User: The target is a diguanylate cyclase: MDSSLMQTQTSATSLPNRVEFAEQTEQLLEFSARTQAKAVMLFITFDSLVDDINQRQNNLAIKAISKRLLTNARESDIYAHLDDMNFANLSIATSEQHAPILVEKLKNQLAEPITLEDGLMIRLNAKVGAALFPEHGSDYQSLLDKAMQSLHG

The starting minibinder is: SLEEIIKKIEKAYAETEEVKKEFKKVKKKKMKKGPSDKQLGKILEVQEGIDNTLDILDILKAKVKKLL

Here is the predicted structure of the unmutated complex.
């Protein structure tokens, strides 16, 4: 963990929550507009490829997914845990190749089995949708809605 | 061989990480000078280019490994 000395609580919630993510998104949109860059929002969701996971295993999966997302994150990327198995990414984009590259990176990384802290290995089917600021929306909610709508490509 | 191709991709990745480390020093220095919005945009373009290159090399390596 970094110098903030994250506790178990912060590891389980080391990512911004929905409220924090909305606030950070509005700040990043202002920055991207000021620098004439675009912004990319990704919505990331998972289906289980194994039969059942209980609530404890579900919480362990959320923690393991969060760690994997952060391990490979660009320094400028913001990742969030919204609820359940739903996550988001927000980033500044200066080229049209940003979103396709990031989506393919995430799909490749998340296709690998995830090892939970108790040693159990599970497989999850990750789905990623994308939305571009300003083309697909001018604020947090419109971008998030559009990213969710684009989950199938 | 495909394994030699993978090793060459890994070398390119390592060299690009060195580029990233050097650019961080330059970026930090430029940010202290209070860059204009135009200068910030150019800094962002270089940073994204470096990060895209690292990610493309990882993606390429994964694709090559699928041919093994």
């Amino acid at each position: 963990m970094d110098s903030s000395l994250m506790q178990t609580q912060t590891s389980a919630t080391s990512l911004p929550n929905r409220v924090e993510f909305a606030e950070q998104t509005e700040q990043l949109l202002e920055f991207s507009a000021r620098t004439q860059a675009k912004a990319v929002m990704l919505f990331i969701t998972f289906d289980s490829l194994v039969d059942d996971i209980n609530q404890r295993q579900n919480n362990l999966a959320i923690k393991a997914i969060s760690k994997r997302l952060l391990t490979n994150a660009r320094e400028s990327d913001i990742y969030a845990h919204l609820d359940d198995m739903n996550f988001a990414n927000l980033s500044i984009a200066t080229s049209e190749q940003h979103a396709p590259i990031l989506v393919e990176k995430l799909k490749n990384q998340l296709a690998e089995p995830i090892t939970l802290e108790d040693g159990l290995m599970i497989r999850l089917n990750a789905k990623v949708g994308a939305a571009l600021f300003p083309e697909h929306g001018s604020d947090y909610q419109s971008l998030l809605d559009k990213a969710m709508q684009s989950l199938h490509g | 061989s495909l394994e030699e191709i993978i090793k060459k991709i890994e070398k390119a990745y390592a060299e690009t990480e060195e580029v990233k480390k050097e650019f961080k020093k330059v970026k930090k220095k430029k940010m202290k000078k209070g860059p204009s919005d135009k200068q910030l945009g150019k800094i962002l373009e270089v940073q994204e280019g470096i990060d895209n290159t690292l990610d493309i090399l990882d993606i390429l390596k994964a694709k090559v490994k699928k041919l093994l």

Model: Every structure, gain, loss and neutral effect described here is a computational estimate rather than a measurement.

User: Could the replacements D51T and D55E give the binder a tighter hold on the target?

Model: No, the predicted hold is far looser, so the starting design remains the template. On the binder's second helix, Asp51 lies against the target's Arg74, while Asp55 forms salt bridges with its Arg74 and Lys105. The variant cannot be placed reliably. Short acidic side chains may suit this basic patch, but the trial doesn't separate the two replacements.

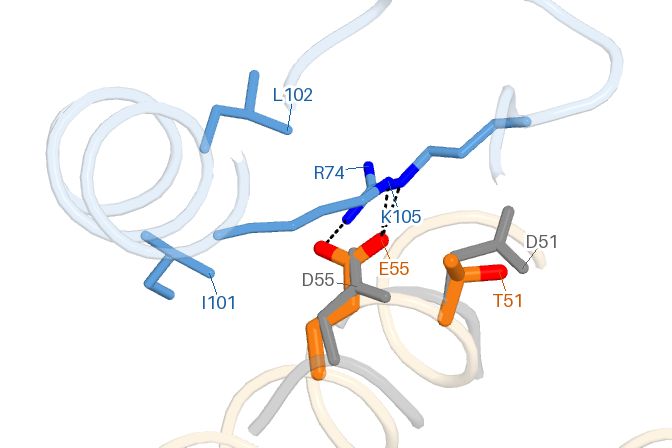
D51T and D55E with target Arg74, Ile101, Leu102 and Lys105, showing old side chains in gray, new ones in orange and target residues in blue. Throughout, dashed lines are the polar contacts of just the one model drawn; the discussion ignores those that don't recur across predictions.

User: Describe the change in predicted affinity resulting from K24R and A62V.

Model: Predicted affinity rises, and both enter the template. On the binder's first helix, Arg24 keeps the salt bridge that lysine makes with target Glu75. On the second, Ala62 has no steady contact, whereas the larger valine reaches target Asn108. Binder Leu44 also picks up target Ile92. The added contact may help, though this trial alone can't credit either replacement.

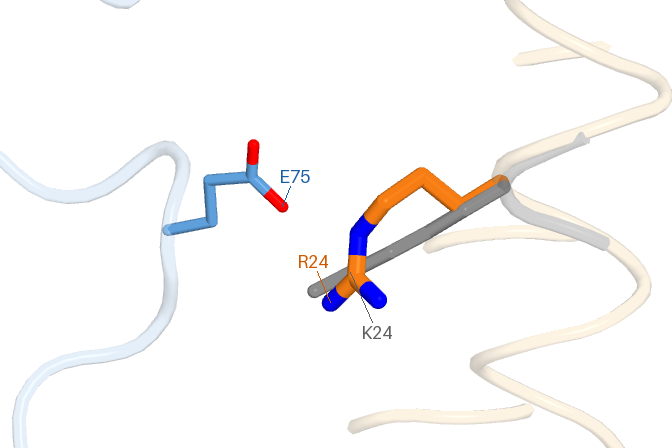
K24R beside target Glu75.

User: Would L44S with N52W tighten or loosen the grip on the target?

Model: Loosen it greatly, by prediction, so neither is kept. Binder Leu44 nestles against target Phe31, Thr35 and Ile92, while binder Asn52 hydrogen-bonds to target Arg74 and touches Ile101. No dependable arrangement emerges for the variant. Serine may give up hydrophobic contact, and tryptophan may crowd a polar site.

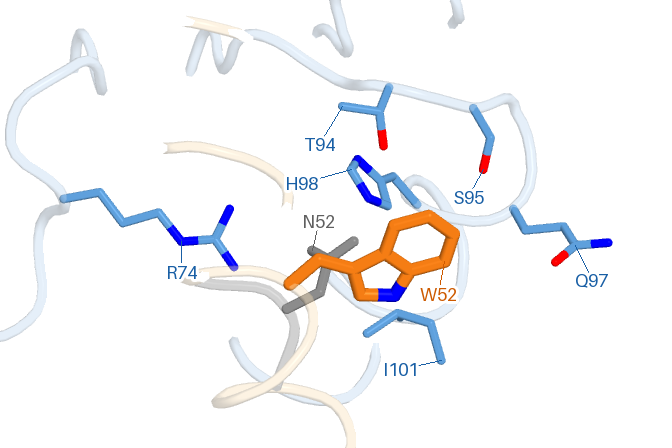
N52W among target Arg74, Thr94, Ser95, His98 and Ile101.

User: Gain, loss or no change from E48S and I59S?

Model: A predicted loss, and the template stands. Binder Glu48 hydrogen-bonds to the backbone and side chains of target Thr94 and Ser95, and to His98. Serine bonds instead to the target backbone at Ile92 and Ala93, and to Thr94. Binder Ile59 rests along target Glu104 and Lys105, whereas serine only grazes Glu104. The binder also shifts position. Both serines may be too short to preserve the original fit.

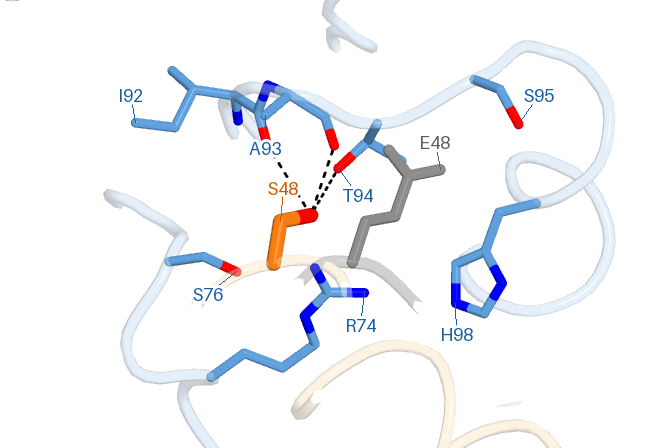
E48S with target Ile92, Ala93, Thr94, Ser95 and His98.

User: Tell me whether I56S improves the binder's affinity.

Model: Yes, predicted affinity improves, and Ser56 joins the template. On the binder's second helix, Ile56 leans on target Ile101, which serine hardly reaches. Binder Glu45 also loses touch with target Thr94. These reduced contacts don't explain the gain.

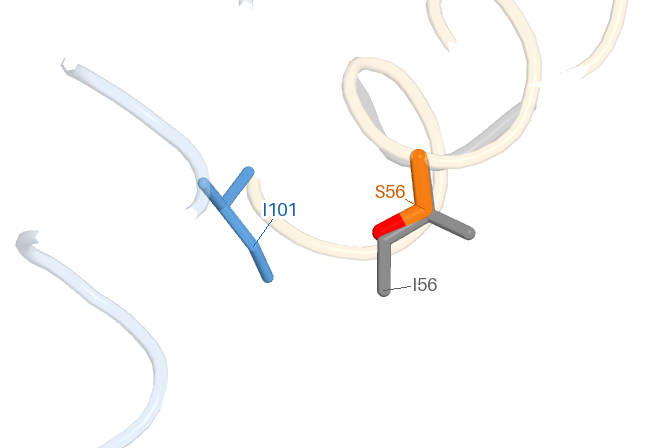
I56S beside target Ile101.

User: Could G41F give the binder a tighter hold?

Model: Yes, a tighter hold is predicted, and Phe41 is carried forward. Gly41, early in the binder's second helix, only brushes target Thr35. Phenylalanine reaches the target's loop residues Gln36, Ala37 and Thr94, so its ring plausibly fills space that glycine leaves empty. Nearby, binder Glu45 regains target Thr94 and binder Glu48 gains a hydrogen bond to target Ser95, while binder Leu44 loses target Thr35.

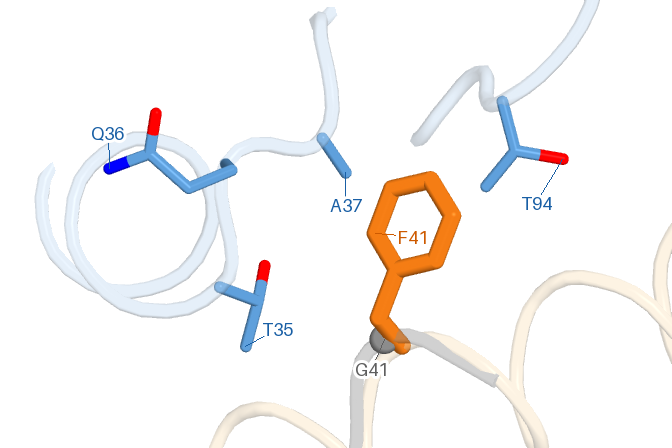
G41F with target Thr35, Gln36, Ala37 and Thr94.

User: Describe the change in predicted affinity from R24K.

Model: Predicted affinity holds steady, and the template keeps Arg24. Either positive side chain forms the salt bridge with target Glu75. Since undoing K24R makes little difference, A62V probably accounts for the gain when those two come together.

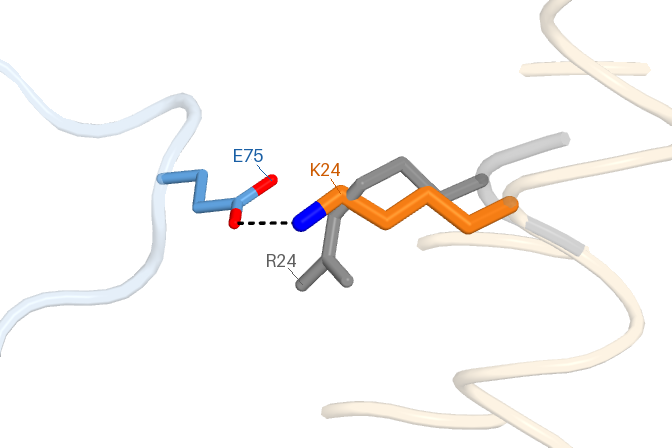
R24K beside target Glu75.

User: Would L68Q tighten or loosen the grip?

Model: Neither, the prediction suggests, so Leu68 stays. This is the binder's last residue, and neither the hydrophobic leucine nor the polar glutamine makes lasting contact with the target.

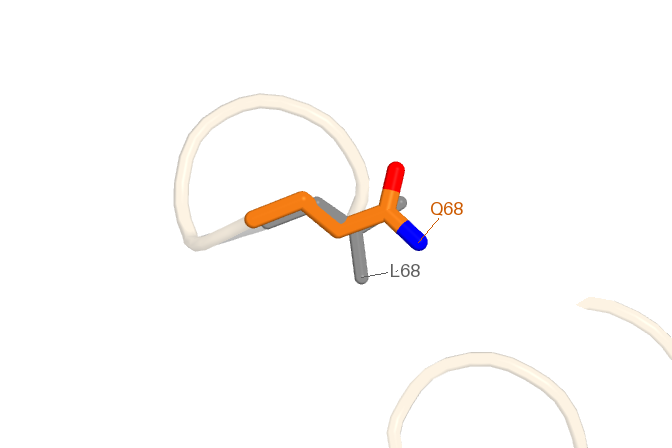
L68Q, with no target residue close enough to draw.

User: Gain, loss or no change from D55W and S56I?

Model: A computed loss, so both are dropped. Binder Trp55 spreads across target Arg74, His98, Ile101, Leu102 and Lys105 and hydrogen-bonds to the Asn72 backbone, but gives up aspartate's salt bridges with Arg74 and Lys105. Binder Ile56 again meets target Ile101. Broader contact may be a poor trade for charge pairing, but S56I also reverses an earlier gain, so tryptophan can't take the blame alone.

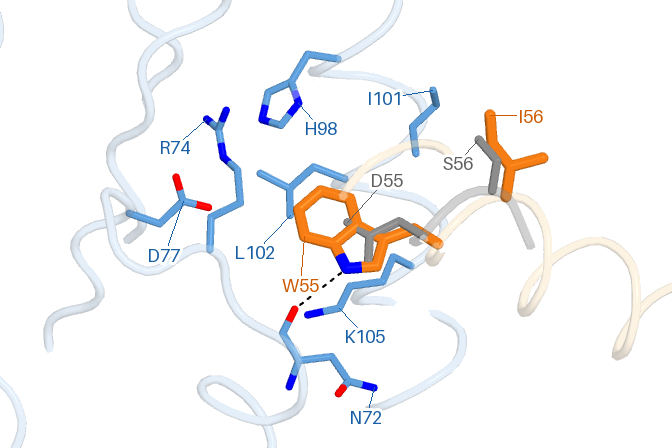
D55W and S56I with target Asn72, Arg74, His98, Ile101, Leu102 and Lys105.

User: Tell me whether D51L improves affinity for the target.

Model: No, predicted affinity drops sharply, and the template keeps Asp51. Both side chains lie against target Arg74, but leucine puts a hydrophobic group beside its positive charge. Aspartate probably supplies electrostatic attraction even without a modelled salt bridge. Further along, binder Asp37, Leu40 and Phe41 gain contact with target Phe31 at the expense of Arg34, Thr35 and Gln36. Losing the charge at binder position 51 could also underlie the result for D51T with D55E.

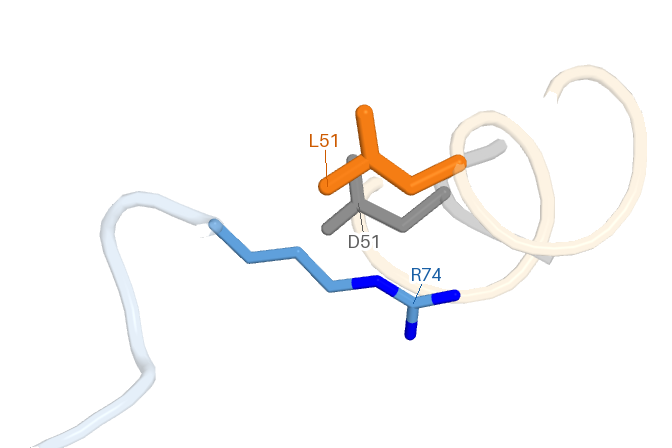
D51L beside target Arg74.

User: Could S1G and L60A give the binder a tighter hold?

Model: No, the modelled hold stays similar, and neither is adopted. Neither position steadily engages the target before or after. Binder Leu40 trades target Thr35 for Phe31, and close contacts with target Arg34 and Gln36 slip. Similar changes accompany D51L, so they probably don't explain that large drop.

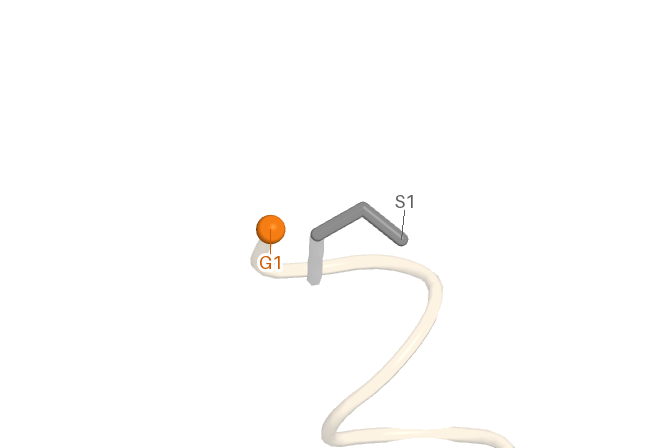
S1G, with no target residue within drawing range.

User: Describe the change in predicted affinity from R24K with K30L.

Model: It holds steady, leaving the template unchanged. Binder Lys24 again pairs with target Glu75, and position 30 on the same helix has no stable target partner as lysine or leucine. Binder Glu48 loses its hydrogen bond to target His98, which suggests that this particular bond is dispensable.

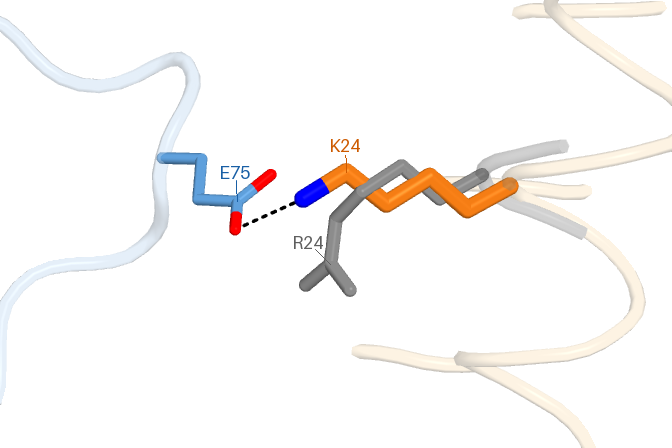
R24K with target Glu75.

User: Would L40F and E48F tighten or loosen the grip?

Model: They are predicted to loosen it greatly, and neither is retained. In the template, Leu40 touches target Thr35 and Glu48 bonds to the target loop at Thr94 and Ser95. The variant's position on the target is uncertain. A phenyl ring cannot make glutamate's hydrogen bonds, a plausible cause, although extra bulk at binder position 40 may contribute.

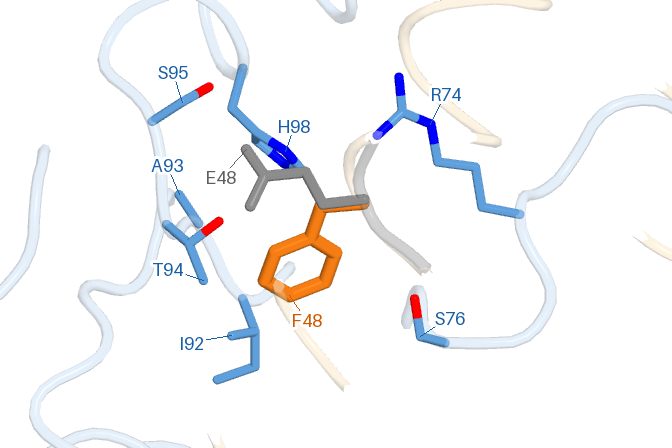
E48F, laid onto the template's pose, with target Ala93, Thr94, Ser95 and His98.

User: Gain, loss or no change from E15A?

Model: No change is predicted, so Glu15 remains. This position on the binder's first helix makes no consistent target contact with either side chain, which may be why its charge matters little.

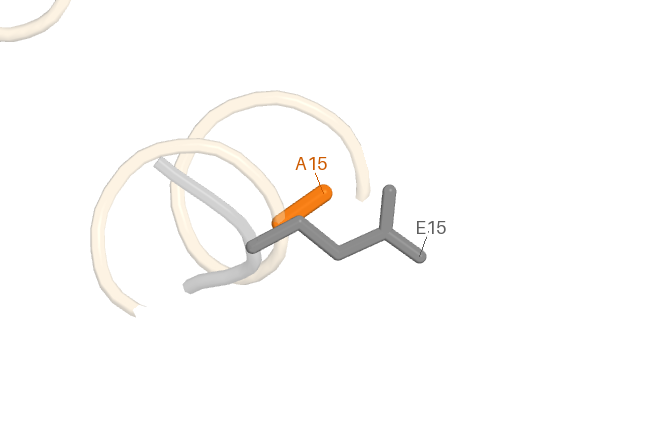
E15A, with no target residue near enough to show.

User: Tell me whether S1G alone improves affinity.

Model: No, computed affinity is steady, and Ser1 stays. The binder's first residue has no regular contact with the target as serine or glycine, in keeping with the neutral result alongside L60A.

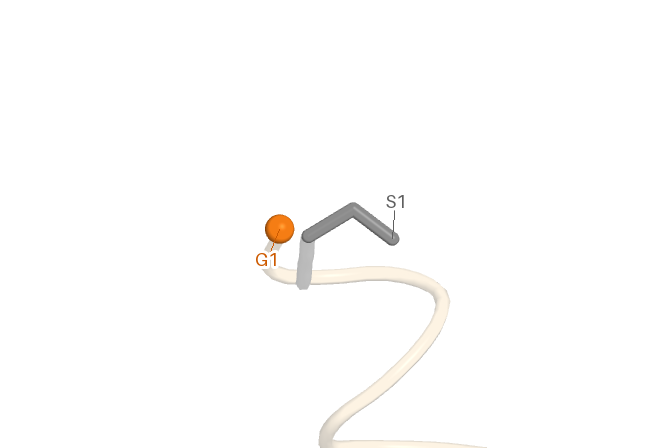
S1G, with no target residue close enough to appear.

User: Could K21A give the binder a tighter hold?

Model: No, the expected hold stays similar, and Lys21 is retained. Although it sits about a helical turn from binder Arg24, neither lysine nor alanine here engages the target steadily.

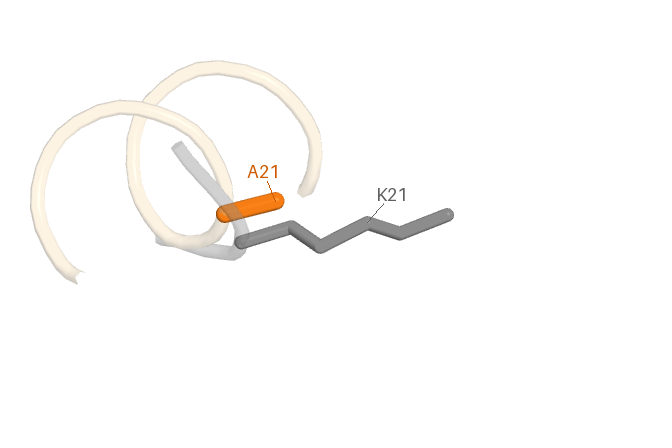
K21A, with no target residue near enough to draw.

User: Describe the change in predicted affinity from R24S and N52E.

Model: Predicted affinity falls, so the template stands. Binder Ser24 loses the salt bridge with target Glu75 that both arginine and lysine provide. Binder Glu52 still touches target Arg74 and Ile101, but exchanges asparagine's hydrogen bond to Arg74 for one to Ser95. Binder Asp37, Leu40 and Phe41 also move onto target Phe31. Either the lost charge pair or the altered hydrogen bonding could be responsible.

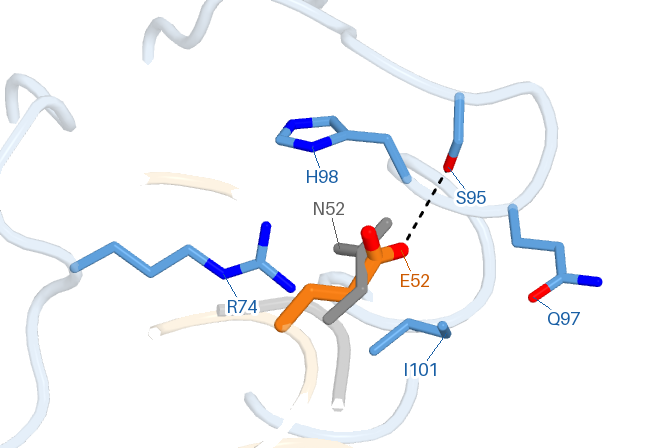
N52E among target Arg74, Ser95, Gln97, His98 and Ile101.

User: Which design is best overall?

Model: The template carrying K24R, G41F, I56S and A62V, which is predicted to bind far better than the start: SLEEIIKKIEKAYAETEEVKKEFRKVKKKKMKKGPSDKQLFKILEVQEGIDNTLDSLDILKVKVKKLL

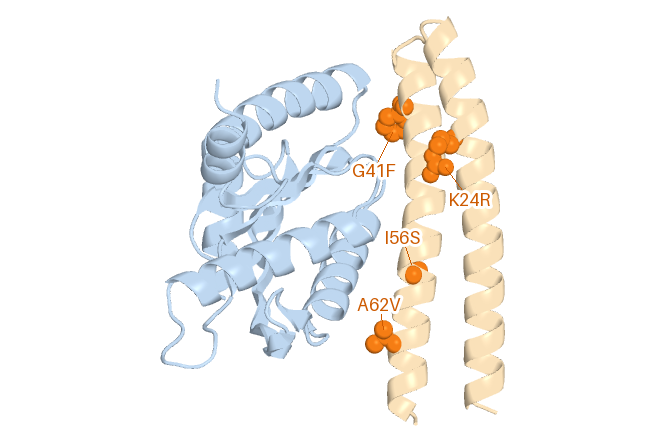
The final complex, with the target pale blue, the binder pale orange and side chains that differ from the start as orange spheres.

User: What does this target want from a binder?

Model: The predictions favor an interface carried mainly by the binder's second helix, with a polar center. There, Asp51, Asn52 and Asp55 gather around target Arg74, with Asp55 also pairing with target Lys105, and Glu48 hydrogen-bonds to the target's Thr94 and Ser95. The case for Asp51 is clearest, because the others change only in pairs.

On either side, they favor hydrophobic side chains on the binder: above all Phe41 against target Gln36, Ala37 and Thr94, probably Val62 against target Asn108, and less certainly Leu44 and Ile59. At binder position 56, however, small serine does better than isoleucine. On the first helix, arginine and lysine serve about equally at position 24, opposite target Glu75.

The predictions argue against leucine at binder position 51 and, more tentatively, against aromatic rings at 48, 52 or 55, glutamate at 52 or 55, and serine at 24, 44, 48 or 59. The replacements tried away from the interface make little predicted difference.